Client: The target is a CoA-binding protein from Chloracidobacterium. What site does my minibinder cover?

Target sequence: MAWIFERCRRIAVVGLSSKPDRASYGVSRFMLEWGYDIVPVNPMETEVFGRTSHPDLASVPGEIDLVNVFRRSEDAPPIVEAAIAKGAKALWLQLGVVHPSIQRARDAGLRVIADRCLMIERQRLA

Starting binder: PVKELFEKMEKVIEKIKANPNMSFEELKKEVEKVYKEVGLSEKDIKELMKAMEDEREDNKKEPGGISNEQLQFDLVTLVGVLKAYYALR

The predicted pose of the binder on its target:
């Protein structure tokens, strides 16, 4: 847990909504205010927090340290494969998101967390 | 109060995971109890509980949206934590 927060600065947030009442928005805003670099990844958005939203992980320019996923569990497998292909250091499936395919990311050397909230764990270590 | 908020809401999240038959009314009682315990005003609690109701209804209407009730409860609770956090700051 602490390793991720110490080593990961640029976080791609898959499913980041621009609606302020959505969990993806609030958690990402919290992390941005903490000092992390947030990269929105959502084909339904053009911009969130003044930052361009990319349609997928492959479209994000540069390296990504952490992939944070706000999607249904059944939608996880292609995102797992994309995180591996992107060379991310860690994959973090949000609260309520679990899928056996995350073992693929572990086998590829990513640190994997599932069914936990990025914000809650950041605050716990403060 | 922020640390207490997060600790108490983690326990609510644990209850959601442990009880797949939890009703939304039961979830509301648990969340409201936390808001009172951490010292939020009655006005803020009323607004937070109203927002919780609205988010629940919006989740029901979203096309291709959230497919299981436990995930919906987790997300509604998490949004509540976020709103309460900014109210306490």
């Amino acid at each position: 847990m602490a390793w991720i927060f110490e080593r990961c600065r640029r976080i791609a947030v898959v499913g980041l909504s621009s609606k302020p009442d959505r969990a993806s928005y609030g958690v990402s805003r919290f992390m941005l205010e903490w000092g992390y670099d947030i990269v929105p990844v959502n084909p339904m958005e053009t911009e969130v927090f003044g930052r361009t939203s990319h349609p997928d992980l492959a479209s994000v320019p540069g390296e990504i340290d952490l992939v944070n996923v706000f999607r249904r569990s059944e939608d996880a497998p292609p995102i797992v494969e994309a995180a591996i292909a992107k060379g991310a250091k860690a994959l973090w499936l949000q609260l309520g998101v679990v899928h056996p395919s995350i073992q693929r990311a572990r086998d590829a050397g990513l640190r994997v967390i599932a069914d936990r909230c990025l914000m809650i764990e950041r605050q716990r270590l403060a | 109060p922020v640390k207490e908020l997060f600790e108490k809401m983690e326990k609510v999240i644990e209850k959601i995971k442990a009880n797949p038959n939890m009703s939304f009314e039961e979830l509301k009682k648990e969340v409201e109890k936390v808001y009172k315990e951490v010292g939020l005003s009655e006005k803020d609690i009323k607004e937070l509980m109203k927002a919780m109701e609205d988010e629940r209804e919006d989740n029901k209407k979203e096309p291709g949206g959230i497919s299981n009730e436990q995930l919906q409860f987790d997300l509604v609770t998490l949004v509540g934590v976020l709103k309460a956090y900014y109210a306490l700051r």

Consultant: It covers a hydrophobic surface that includes target Phe30, Leu95, Met119 and Ile120, bordered by charged residues such as Asp21, Arg22, Glu33 and Asp115. Binder helices 1 and 4 supply most contacts. All structures and binding effects here are computed rather than measured, and may be mistaken.

Client: Compare each variant with the best so far, the incumbent. Mutations are all in the binder. What about p.Ser67Glu?

Consultant: Ser67 sits in a loop with no lasting target contact. The mutation is predicted to be neutral. Glutamate finds no regular partner either, which probably explains why.

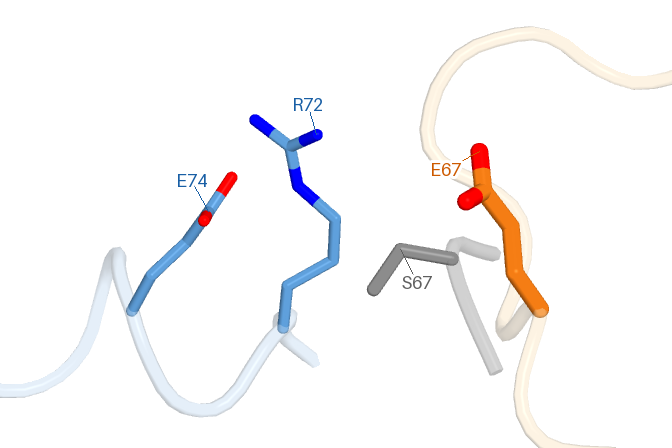
Binder p.Ser67Glu, with the old side chain gray, the new one orange, and target Arg72 and Glu74 blue. The close-ups each come from a single predicted structure, whose polar contacts are dashed; some don't hold up in repeat predictions, and the text doesn't count them.

Client: And p.Phe6Asp?

Consultant: Phe6, in helix 1, rests against target Met119, Ile120 and Gln123. Aspartate is predicted to be deleterious. No reliable binding arrangement emerges, but a small charged group is presumably a poor substitute for a ring on this largely nonpolar patch.

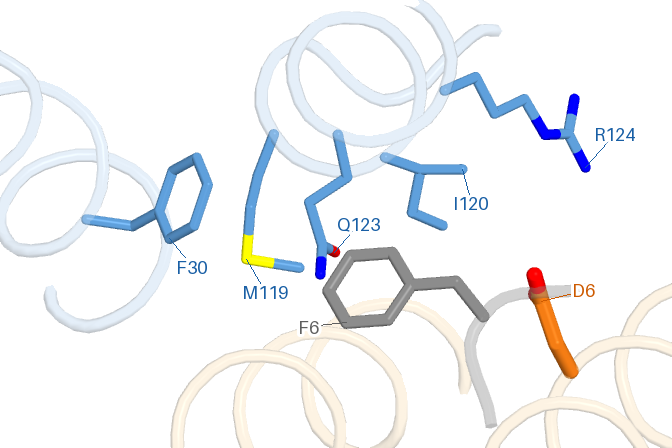
Binder p.Phe6Asp with target Phe30, Met119, Ile120, Gln123 and Arg124.

Client: How does p.Phe6Thr fare?

Consultant: It replaces the same ring on the same patch, and is predicted to destabilize the complex. The binder's placement is uncertain. Threonine is uncharged, so losing hydrophobic bulk seems costly in itself.

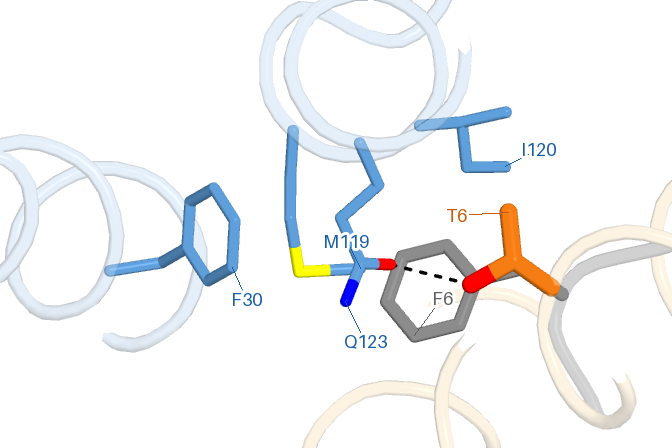
Binder p.Phe6Thr with target Phe30, Met119, Ile120 and Gln123.

Client: What about p.Tyr86Met?

Consultant: Tyr86, in helix 4, lies against target Arg29 and Glu33 and hydrogen-bonds to the latter. The predicted effect is neutral. Methionine holds no persistent contact, and binder Lys83 loses its salt bridge to target Asp21, suggesting these interactions are dispensable.

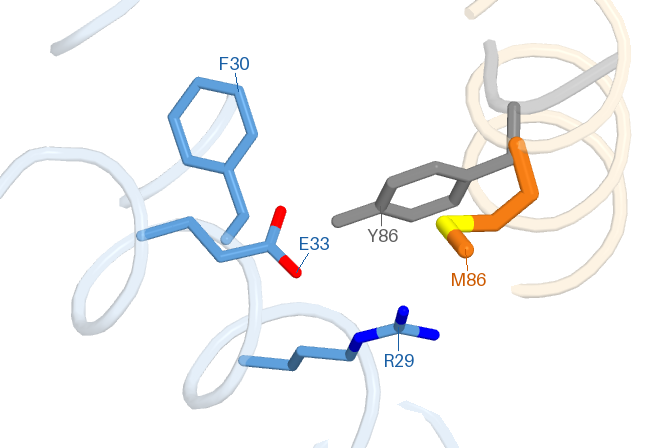
Binder p.Tyr86Met with target Arg29, Phe30 and Glu33.

Client: And p.Phe6Glu?

Consultant: This removes the ring from target Met119, Ile120 and Gln123, and is predicted to be strongly deleterious. New contacts cannot be assigned with confidence. Like aspartate and threonine, glutamate probably cannot replace the aromatic packing.

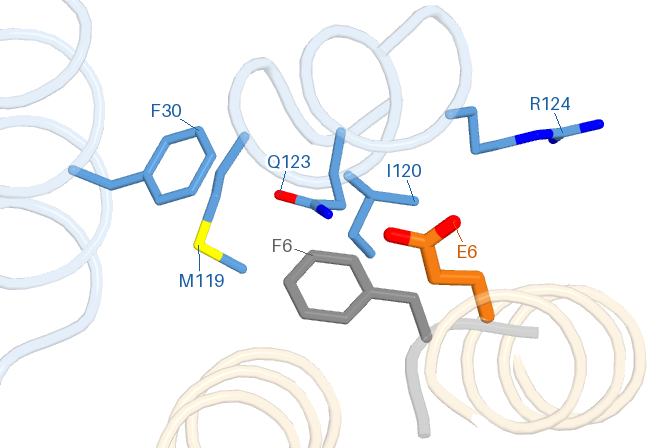
Binder p.Phe6Glu with target Phe30, Met119, Ile120, Gln123 and Arg124.

Client: What does p.Leu82Phe do?

Consultant: Leu82, in helix 4, meets target Gly26, Val27 and Met119. Predicted stability is essentially unchanged. Phenylalanine does not settle on the target, but binder Val81 gains contact with target Met119, perhaps compensating.

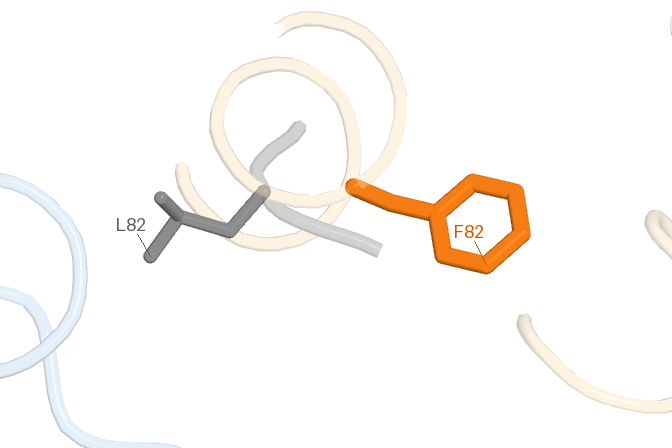
Binder p.Leu82Phe, with the old binder overlaid on the new pose and no target residue near enough to draw.

Client: And p.Tyr86Leu?

Consultant: Replacing the tyrosine beside target Arg29 and Glu33 is predicted to be neutral. The binder repositions and leucine keeps no regular contact, again suggesting that the tyrosine is optional.

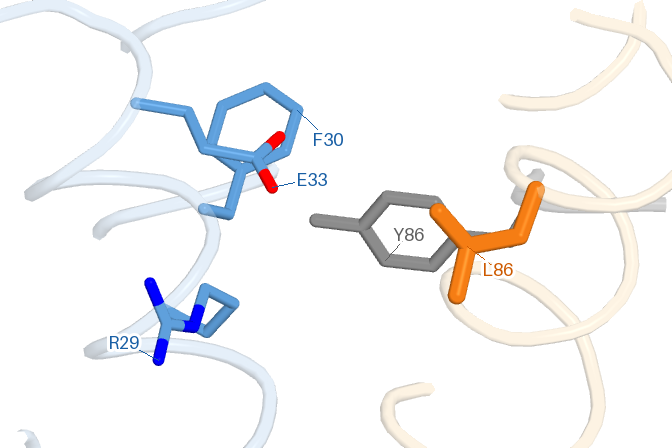
Binder p.Tyr86Leu with target Arg29, Phe30 and Glu33.

Client: How about p.Val2Ala?

Consultant: Val2, in helix 1, only grazes target Gln123. This variant is predicted to be neutral. Alanine loses that touch, while binder Leu82 gains target Ala23. The binder's Lys83 salt bridge and Tyr86 hydrogen bond disappear, apparently at little net cost.

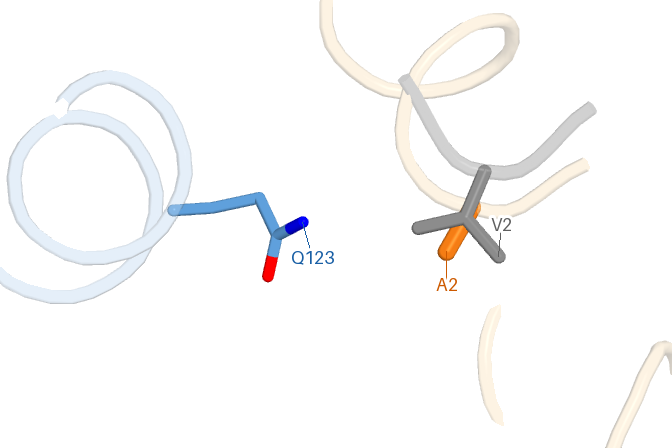
Binder p.Val2Ala with target Gln123.

Client: And p.Tyr86Trp?

Consultant: This enlarges the ring lying on target Arg29 and Glu33, and is predicted neither to stabilize nor to destabilize the complex. Tryptophan leans on target Gly26 and Arg29. The backbone of binder Gly64 gains a hydrogen bond to target Arg72 while binder Lys83 loses its bridge, possibly an even trade.

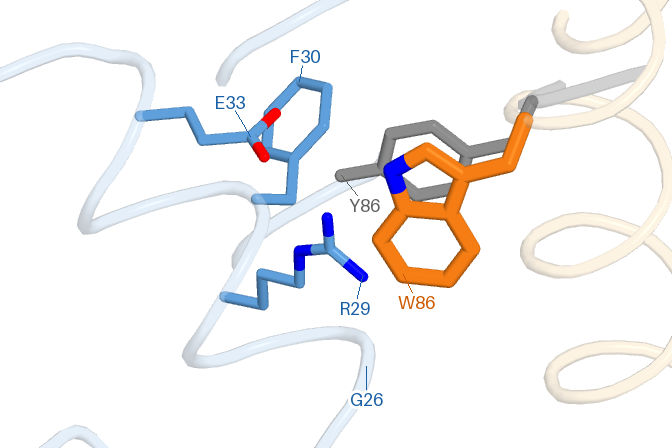
Binder p.Tyr86Trp with target Gly26, Arg29, Phe30 and Glu33.

Client: What happens with p.Gly64Pro?

Consultant: In the incumbent, this loop glycine has no consistent target partner. Proline is predicted to be neutral. It brushes target Arg72, probably too lightly to matter, and the binder's Lys83 bridge is lost.

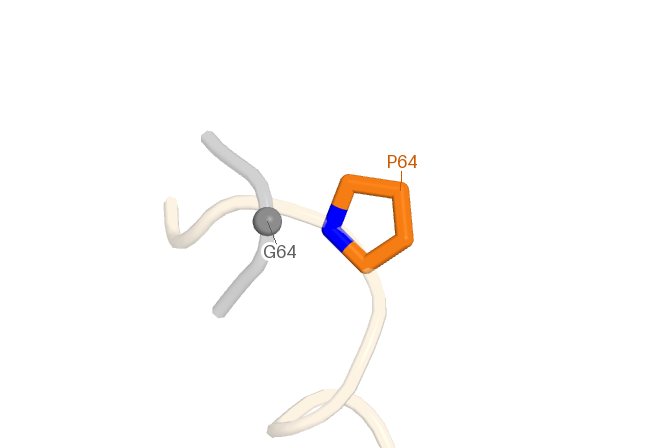
Binder p.Gly64Pro, with the old binder overlaid on the new pose and no target residue within drawing range.

Client: And p.Gly64Lys, at that same unengaged position?

Consultant: The prediction is neutral. Lysine only skims target Arg72, so this position seems to tolerate quite different side chains.

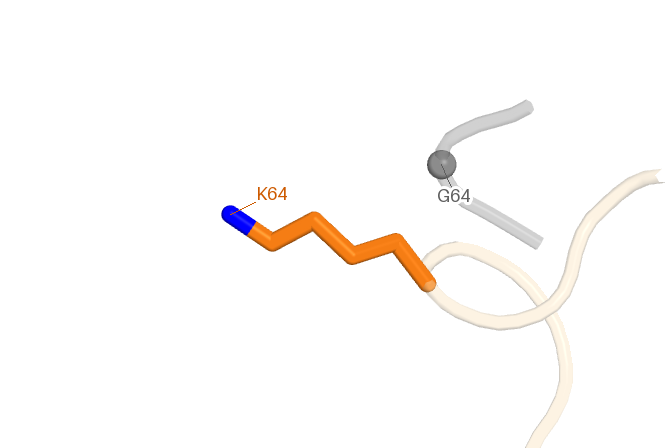
Binder p.Gly64Lys, with the old binder overlaid on the new pose and the target too distant to draw.

Client: What about p.Ile13Glu?

Consultant: Ile13, in helix 1, presses against target Leu95. Glutamate is predicted to destabilize the complex. There is no dependable model of its contacts, but it plausibly sacrifices hydrophobic packing and brings negative charge near target Asp115.

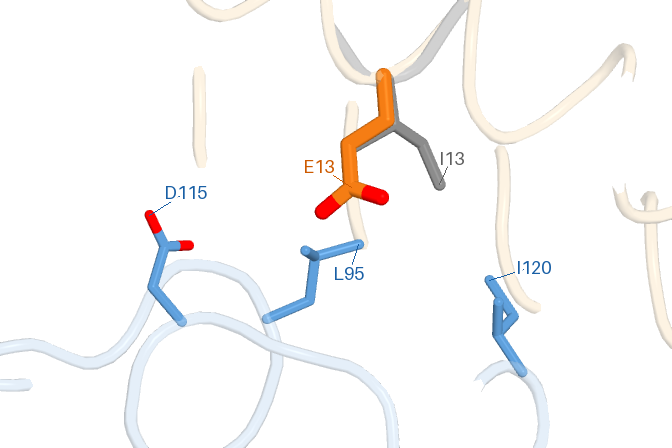
Binder p.Ile13Glu overlaid on the earlier design's pose, with target Leu95, Asp115 and Ile120.

Client: And p.Glu10Val?

Consultant: Glu10, in helix 1, touches target Ile120 and forms a salt bridge with Arg124, close to the target's like-charged Glu121. Valine is predicted to be neutral. It rests on target Arg124, while binder Leu78 gains target Gln94 and Leu95, and binder Val81 gains target Ile120. Added packing and reduced repulsion may offset losing this bridge, along with the binder's Lys83 bridge and Tyr86 hydrogen bond.

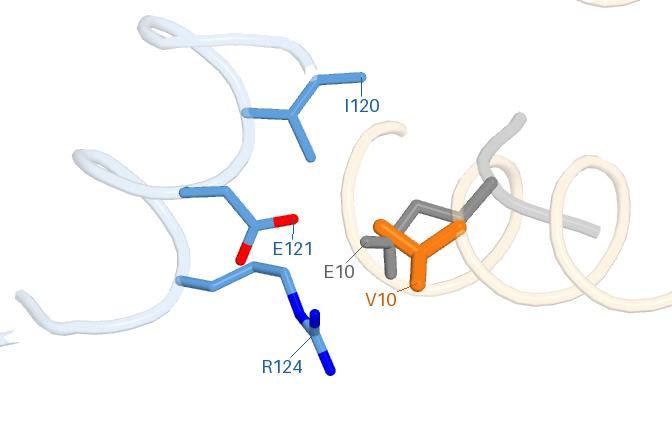
Binder p.Glu10Val with target Ile120, Glu121 and Arg124.

Client: How does p.Asp74Glu fare?

Consultant: Asp74, in helix 4, contacts target Leu95 near the negative charge of target Asp115. The mutation is predicted to be beneficial, and this variant replaces the starting design as incumbent. Glutamate keeps both neighbors, so relief of repulsion is not an evident explanation.

The longer side chain may instead adjust the fit. Binder Gly64 gains a backbone hydrogen bond to target Arg72, and binder Leu78 and Leu82 reach target Leu95 and Ala23, respectively. Meanwhile, binder Phe6 leaves target Ile120, and the binder's Lys83 bridge and Tyr86 hydrogen bond lapse.

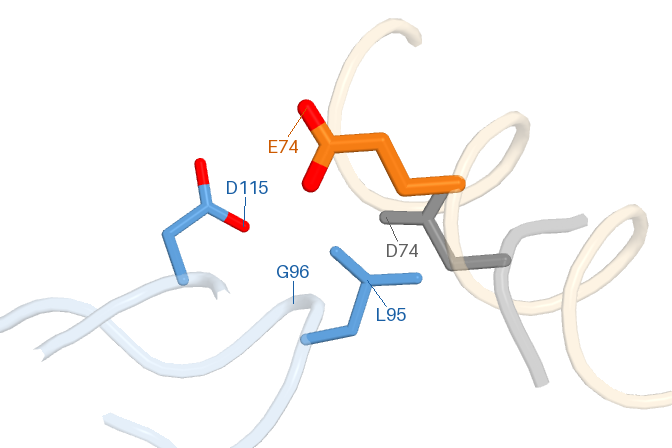
Binder p.Asp74Glu with target Leu95, Gly96 and Asp115.

Client: And p.Leu82Ser?

Consultant: Leu82 now meets target Ala23, Gly26, Val27 and Met119. Serine is predicted to stabilize the complex, and joins Glu74 in the incumbent. It touches only target Gly26, and the binder shifts. Binder Val2 settles on target Gln123, and binder Phe6 trades target Phe30 for Ile120.

Binder Gly64 loses its hydrogen bond, binder Leu71 leaves target Gly96, and binder Glu55 approaches the like-charged target Asp21. The contacts alone do not explain the gain. Perhaps a small residue permits a seating that neither leucine nor phenylalanine allows.

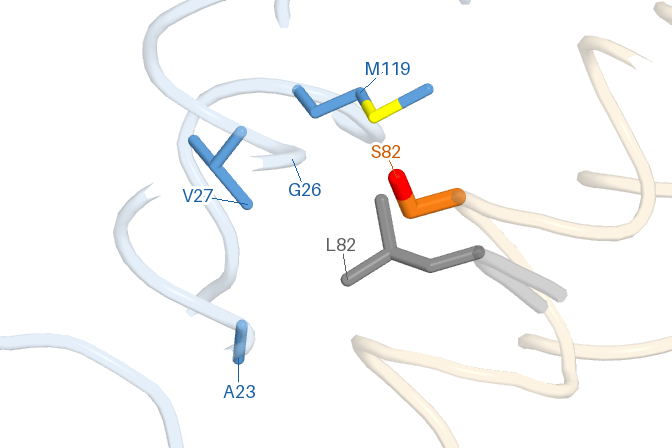
Binder p.Leu82Ser with target Ala23, Gly26, Val27 and Met119.

Client: What about p.Leu78Gly?

Consultant: In the incumbent, Leu78 of helix 4 lies against target Asp21, Arg22 and Ala23. Glycine is predicted to be strongly beneficial and is carried forward. It hardly reaches those residues, but binder Val79 and Lys83 now pack against target Asp21. Binder Val2, Val81 and Tyr85 lose target Gln123, Ile120 and Met119, respectively. Glycine usually costs helix stability, but removing the side chain may let this helix sit closer to the target loop.

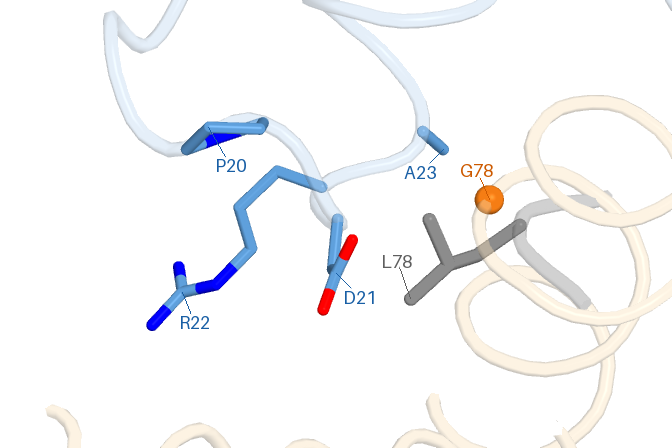
Binder p.Leu78Gly with target Pro20, Asp21, Arg22 and Ala23.

Client: And p.Val79Tyr?

Consultant: Val79, in helix 4, rests on target Asp21. Tyrosine is predicted to destabilize the complex greatly, so the incumbent stays. It packs against that aspartate and hydrogen-bonds to it. Binder Val81 and Tyr85 regain their lost contacts, and binder Tyr86 hydrogen-bonds to the backbone of target Phe30.

However, binder Glu55 leaves target Asp21, and binder Glu62 loses its salt bridge to target Arg22. The bulky ring may pry this region apart, outweighing the added contacts.

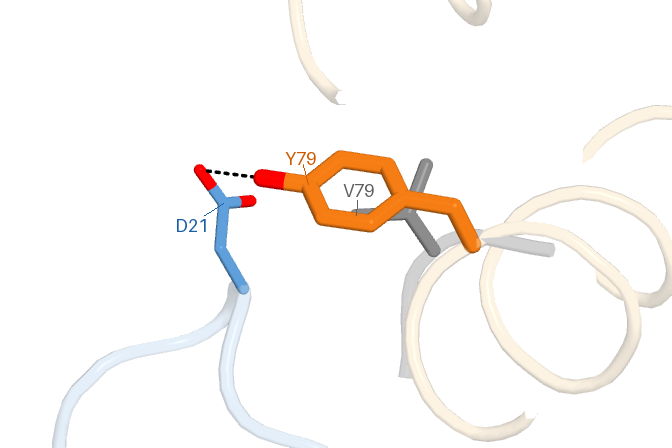
Binder p.Val79Tyr with target Asp21.

Client: Which design is best overall?

Consultant: The one combining p.Asp74Glu, p.Leu82Ser and p.Leu78Gly. It is predicted to form a far more stable complex than the start, with a confidently modelled interface.

Its sequence: PVKELFEKMEKVIEKIKANPNMSFEELKKEVEKVYKEVGLSEKDIKELMKAMEDEREDNKKEPGGISNEQLQFELVTGVGVSKAYYALR

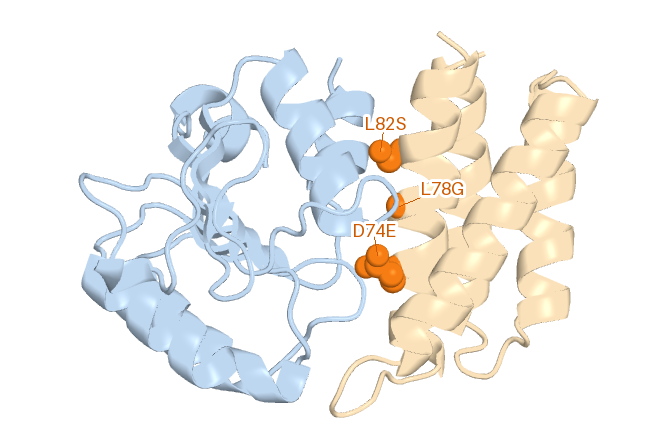
The whole final complex, with the target pale blue, the binder pale orange and side chains that differ from the start as orange spheres.

Client: So what does this target want from a binder?

Consultant: The predictions favor hydrophobic anchors on helix 1: aromatic Phe6 against target Phe30, Met119 and Ile120, and aliphatic Ile13 against target Leu95. On helix 4, they favor small residues at 78 and 82, compact valine at 79, and glutamate at 74, which in the final model hydrogen-bonds to the backbone of target Ala23. These gains come in sequence, so each may depend on those before it.

Around this core, binder Lys17 pairs with target Asp115, binder Glu55 and Glu62 with target Arg22, and binder Arg89 with target Glu33, though no variant isolates their value. Binder positions 2, 10, 64, 67 and 86 tolerate the substitutions tried. The predictions argue against small polar or acidic residues at 6, an acid at 13, and a bulky ring at 79.